Interviewer: The target is the J domain of the Escherichia coli co-chaperone HscB.

Target sequence: DYFTLFGLPARYQLDTQALSLRFQDLQRQYHPDKFASGSQAEQLAAVQQSATINQAWQTLRHPLMRAEYLLSL

Starting minibinder: NNNVKYTMSLKIMEEYLEHPKDAKRKAEELIFLEAEDPQTQAIEVLLVLVAKFFLGGPKNHRKAIDIMREMADVNDTMREYYKLFLKKIQ

Here is the predicted structure of the unmutated complex.
């Protein structure tokens, strides 16, 4: 789930500073530019992973979206 | 302004606790207000949790209660509403 992606406990109360730092680290790690010399499959996977990281960030950073996500799990 | 949104959110919560069948509609109305201040955002979250409790099954009951308890642990206003909610469901 999105909490596992950021290495955070699946709880409503979370350390937003830790979330931000982990998000930045994951963005840097999986940025598509890092895979530019890879196969088309590797480039596509990087784009998909980057999109997932962005969606997870947007979901967990907002209190209402975070709560609704927790309820969906 | 934030004071107006906060007062409206509290009023909606009090009406919601008295008339829980309207919970989904009232929660959806509040969500469209897009509150910016943390206190009003917390009430919006609480309204959604109450709605999911009354409209959802046992799975949503536990999850909603768990999140409400987390909010009550760090916010005195949320603790007061949590106590009122528990009285309503007993």
């Amino acid at each position: 789930d999105y909490f596992t992606l950021f290495g955070l406990p699946a709880r409503y109360q979370l350390d937003t500073q830790a979330l931000s730092l982990r998000f930045q680290d994951l963005q840097r790690q999986y940025h598509p530019d890092k895979f530019a010399s890879g196969s088309q499959a590797e480039q596509l996977a990087a784009v998909q992973q980057s999109a997932t990281i962005n969606q997870a960030w947007q979901t967990l950073r907002h209190p209402l979206m975070r709560a609704e996500y927790l309820l969906s799990l | 302004n934030n004071n107006v949104k906060y007062t409206m959110s509290l009023k909606i919560m009090e009406e919601y606790l008295e008339h829980p069948k309207d919970a989904k509609r009232k929660a959806e109305e509040l969500i469209f207000l897009e509150a910016e201040d943390p206190q009003t955002q917390a009430i919006e979250v609480l309204l959604v949790l109450v709605a999911k409790f009354f409209l959802g099954g046992p799975k949503n009951h536990r999850k909603a209660i768990d999140i409400m308890r987390e909010m009550a642990d760090v916010n005195d206003t949320m603790r007061e509403y949590y106590k009122l909610f528990l009285k309503k469901i007993q």

All structures and outcomes here are computed, and none has been measured.

The binder's Met71, in helix 4, rests against target Tyr12. Does M71I strengthen the predicted hold?

Designer: No, predicted binding weakens. Isoleucine still meets Tyr12, but binder Leu49, Lys52 and Lys63 lose target Leu71, while binder Leu33 picks up target His62 and Leu64. The branched side chain may tilt the binder. The starting design remains the current lead.

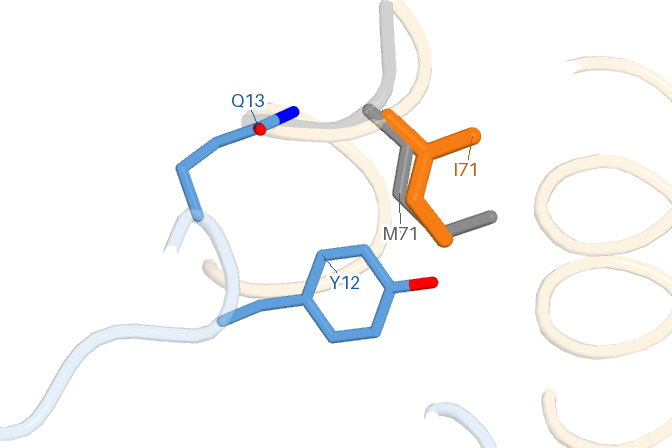
M71I, with the old side chain gray, the new one orange, and target Tyr12 and Gln13 blue. Each close-up shows one of several predicted models, with close polar atoms joined by dashes; only those that persist from model to model count as bonds in the text.

Interviewer: In binder helix 3, Pro38 has no stable target contact and Lys52 lies against target Leu71. Is P38E with K52I a gain, a loss or neutral?

Designer: A large predicted loss, with no reliable placement on the target. Either substitution could be responsible.

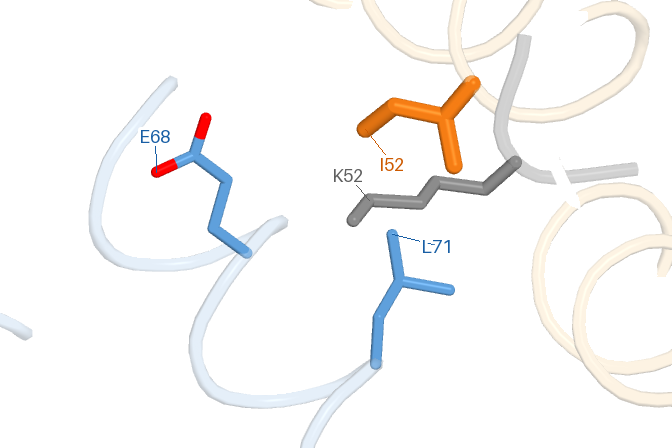
K52I, with target Glu68 and Leu71.

Interviewer: Binder Val48, also in helix 3, touches target Leu64. How does V48H alter recognition?

Designer: Predicted recognition improves, and this becomes the current lead. Histidine keeps the Leu64 contact and adds a hydrogen bond to target Glu68. Its ring probably suits this border between hydrophobic and charged surface, offering both packing and a polar partner.

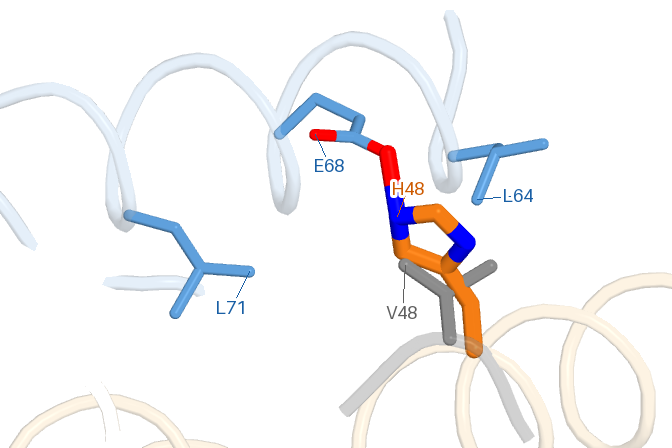
V48H, with target Leu64, Glu68 and Leu71.

Interviewer: Next to it, binder Leu49 contacts target Leu71. If I order L49D, should I expect better or worse binding than the current lead?

Designer: Far worse; no dependable complex is predicted. Aspartate is shorter and its charge is costly to bury, so it probably cannot replace leucine's hydrophobic packing.

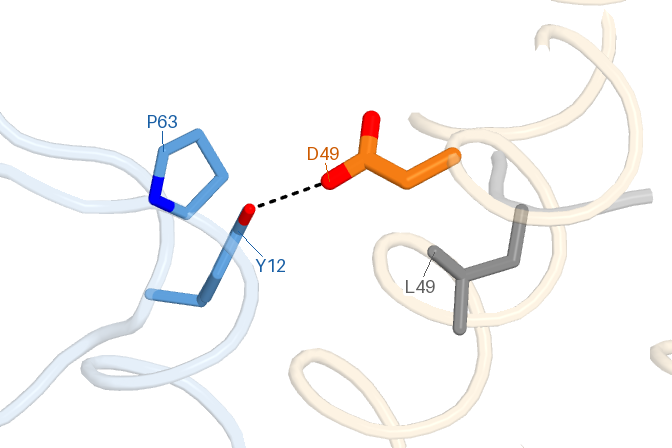
L49D, with target Tyr12 and Pro63.

Interviewer: Binder Val45, in helix 3, nestles among target Tyr12, Pro63 and Leu64. Does V45I strengthen the hold?

Designer: No, predicted binding is much weaker, and the binder's position becomes uncertain. Isoleucine adds just one carbon, which suggests that valine already fills the available space.

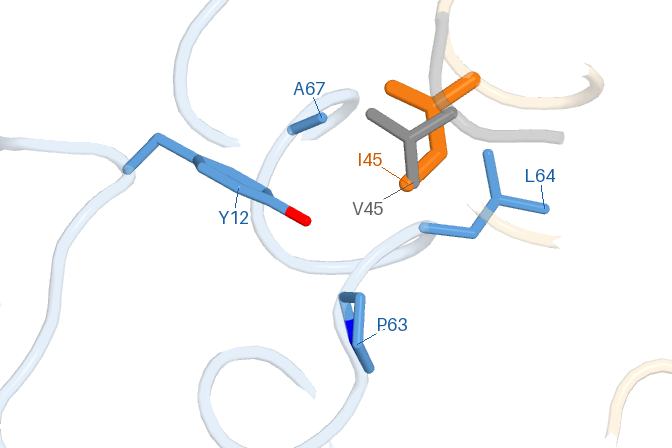
V45I, with target Tyr12, Pro63, Leu64 and Ala67.

Interviewer: Binder Lys63, in helix 4, lies along target Leu71 and hydrogen-bonds to the backbone of target Leu73. How would you label K63V: gain, loss or neutral?

Designer: A large predicted loss, without a convincing bound arrangement. Valine probably lacks the reach, and its side chain cannot donate that hydrogen bond.

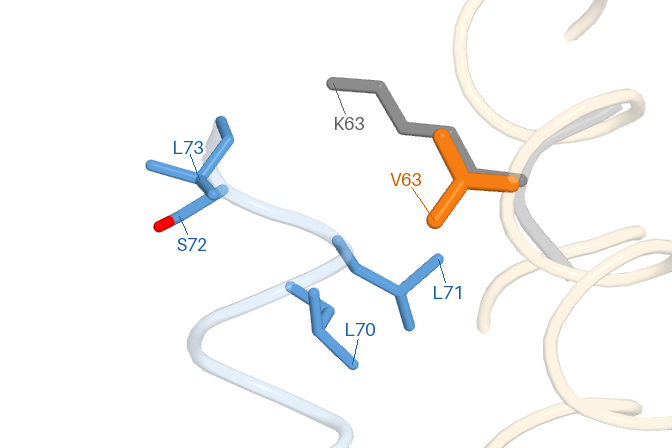
K63V, with target Leu70, Leu71, Ser72 and Leu73.

Interviewer: How does K63W, replacing that same lysine at target Leu71 and Leu73, alter recognition?

Designer: Predicted recognition worsens sharply, and the docking is again uncertain. Neither a small nor a large hydrophobic residue serves, so the site likely needs lysine's slender chain and terminal amine.

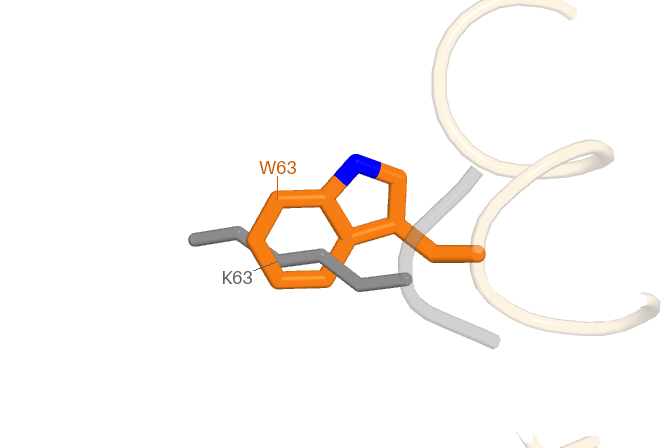
K63W, with no target residue near enough to draw.

Interviewer: Binder Phe32, in helix 2, makes no lasting target contact. Would F32A bind better or worse than the current lead?

Designer: Far better in the prediction, so it joins V48H in the current lead. Alanine makes no lasting contact either, but neighbouring binder Ile31 settles against target Leu64. Removing the bulky ring may let helix 2 sit more comfortably, though the contacts hardly explain so large an effect.

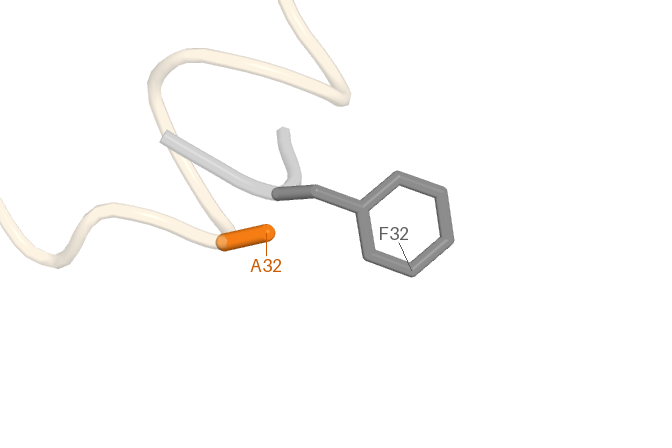
F32A, with no target residue close enough to show.

Interviewer: Binder Lys52 now only grazes target Glu68 and Leu71. Binder Glu70, in helix 4, lies against target Arg11 and Tyr12 and hydrogen-bonds to the backbone of Tyr12 and Gln13. Does K52N with E70Y strengthen the hold?

Designer: No, predicted binding falls steeply, leaving no trustworthy pose. I suspect the missing carboxylate, which is well suited to accepting hydrogen bonds from a loop's backbone, but the two substitutions cannot be separated.

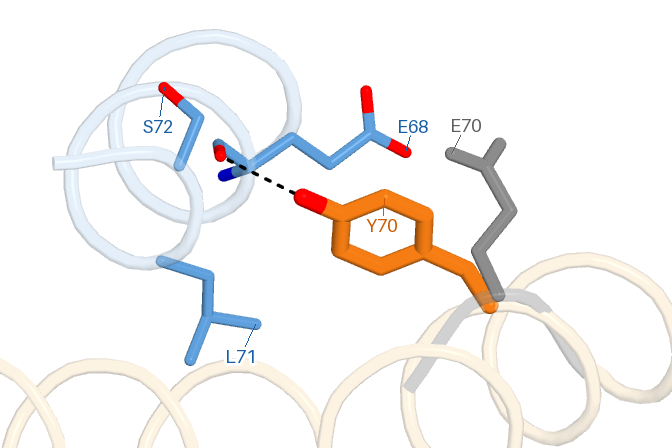
E70Y, with target Glu68, Leu71 and Ser72.

Interviewer: Binder Asp76, in helix 5, has no regular partner on the target. Is D76P a gain, a loss or neutral?

Designer: A slight predicted loss. Proline finds no partner either, so the contacts offer no explanation. It may strain the helix a little.

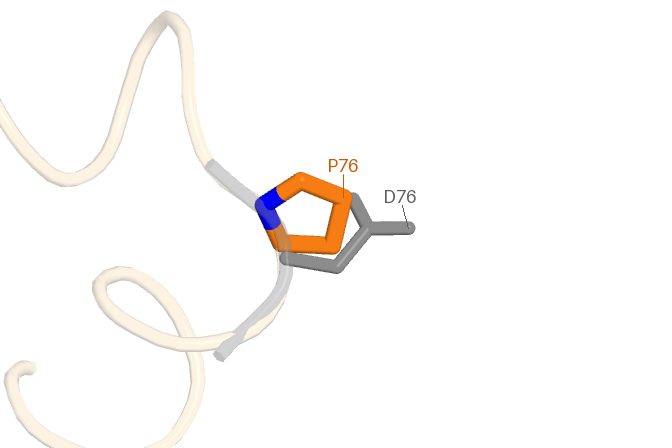
D76P, with no target residue within drawing range.

Interviewer: Asn60, in a binder loop, brushes target Leu71. How does N60L alter recognition?

Designer: Predicted recognition worsens, even though leucine sits more fully against Leu71 and binder Val74 reaches target Gln13. Those added contacts don't account for the result. Perhaps asparagine better supports the loop's shape, since it tolerates backbone angles that leucine disfavors.

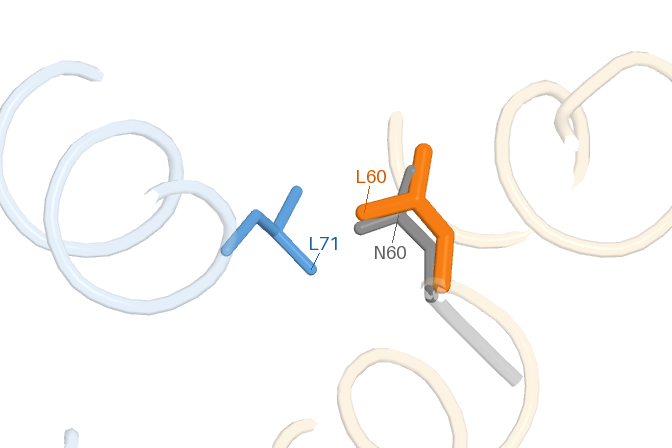
N60L, with target Leu71.

Interviewer: Back to binder Met71, against target Tyr12. If I order M71V, should I expect better or worse binding?

Designer: Much worse, by the prediction. Valine still touches Tyr12, but binder Ile67 loses that residue, binder Ile31 loses target Leu64, and binder His48 loses its packing with target Glu68. Both isoleucine and valine branch near the backbone, so methionine's length and flexibility probably help seat the wider interface.

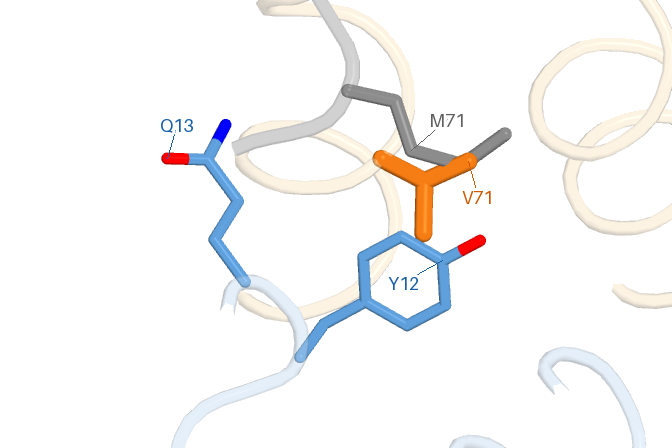
M71V, with target Tyr12 and Gln13.

Interviewer: Neither binder Leu10, in helix 1, nor binder Asp66, in helix 4, consistently touches the target. Does L10P with D66K strengthen the hold?

Designer: No, predicted binding stays roughly where it was, and neither is kept. Pro10 gains no contact, and Lys66 only skims target Ala10. Both positions seem peripheral to binding, although proline within a helix is generally a folding risk.

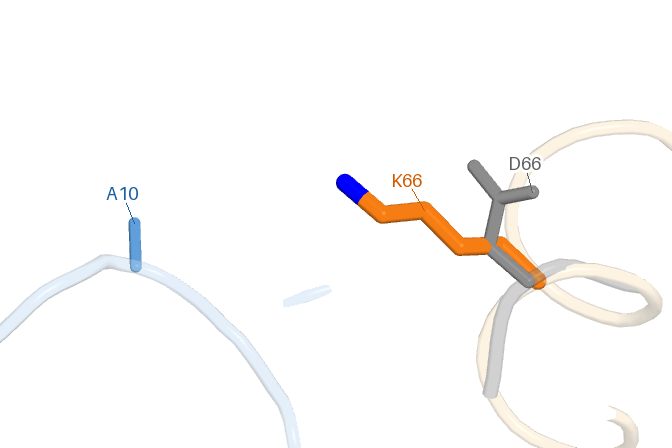
D66K, with target Ala10.

Interviewer: Binder Lys63 now touches target Leu71 and hydrogen-bonds to the target backbone at Leu70 and Leu73. Binder Glu70 still holds the target loop from Arg11 to Gln13. Is K63Y with E70D a gain, a loss or neutral?

Designer: A large predicted loss, with no clear binding mode. Tyrosine removes the amine, while aspartate keeps the charge but shortens the reach. Both sets of backbone hydrogen bonds may suffer, though this design isolates neither substitution.

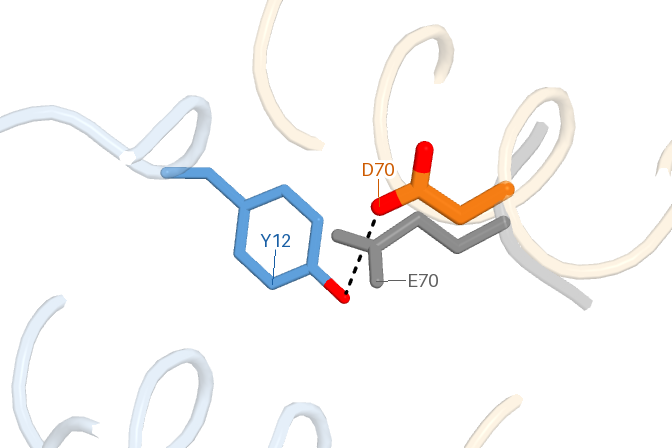
E70D, with target Tyr12.

Interviewer: Binder Glu44, in helix 3, lightly touches target His62 and Leu64, and binder Ala64, in helix 4, just reaches target Leu71. How does E44I with A64I alter recognition?

Designer: Predicted recognition improves slightly, and both enter the current lead. Binder Ile64 now rests against target Leu71, binder Ile44 only grazes target Leu64, and binder Gln41 loses target Pro63. Fuller hydrophobic packing around Leu71 may help, but the credit belongs to the pair.

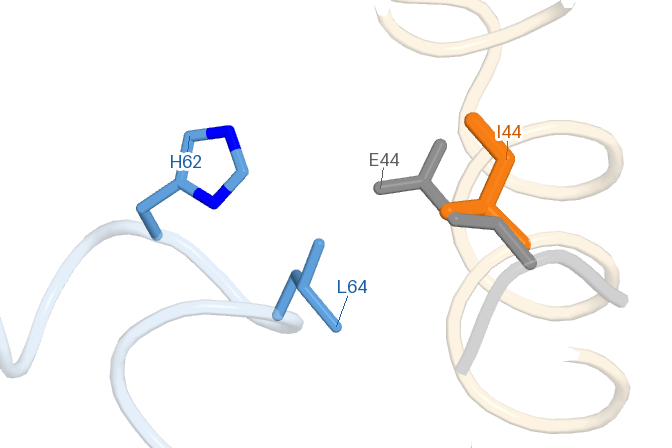
E44I, with target His62 and Leu64.

Interviewer: Which design ranks best overall?

Designer: The one carrying F32A, E44I, V48H and A64I. It ranks far above the start, with a confidently predicted interface.

Its sequence: NNNVKYTMSLKIMEEYLEHPKDAKRKAEELIALEAEDPQTQAIIVLLHLVAKFFLGGPKNHRKIIDIMREMADVNDTMREYYKLFLKKIQ

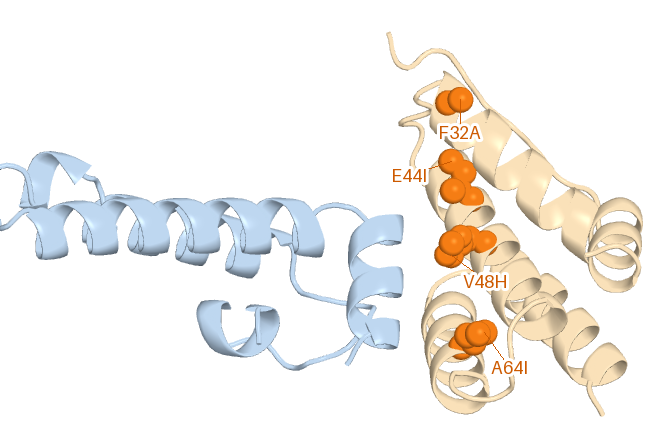
The whole final complex, with the target pale blue, the binder pale orange, and side chains that differ from the start as orange spheres.

Interviewer: What does this target want from a binder?

Designer: The predictions favor closely fitted hydrophobic packing. Binder Val45 fits among target Tyr12, Pro63 and Leu64, with binder Ile31 also covering Leu64. Binder Ile67 spans target Tyr12, Ala67, Leu70 and Leu71. A flexible binder Met71 meets target Tyr12, and binder Ile64 meets target Leu71.

Around that patch, they favor polar side chains with enough reach: binder Lys63 for the target backbone at Leu70 and Leu73, and binder Glu70 for the backbone at Tyr12 and Gln13. Target Glu68 takes a hydrogen bond from binder His48 and a salt bridge from binder Lys52.

Elsewhere on the binder, they prefer alanine to phenylalanine at 32 and asparagine to leucine at 60. They argue against extra bulk at 45, aspartate at 49, isoleucine or valine at 71, and designs that give up Lys63 or Glu70, although Glu70 changes only alongside another substitution.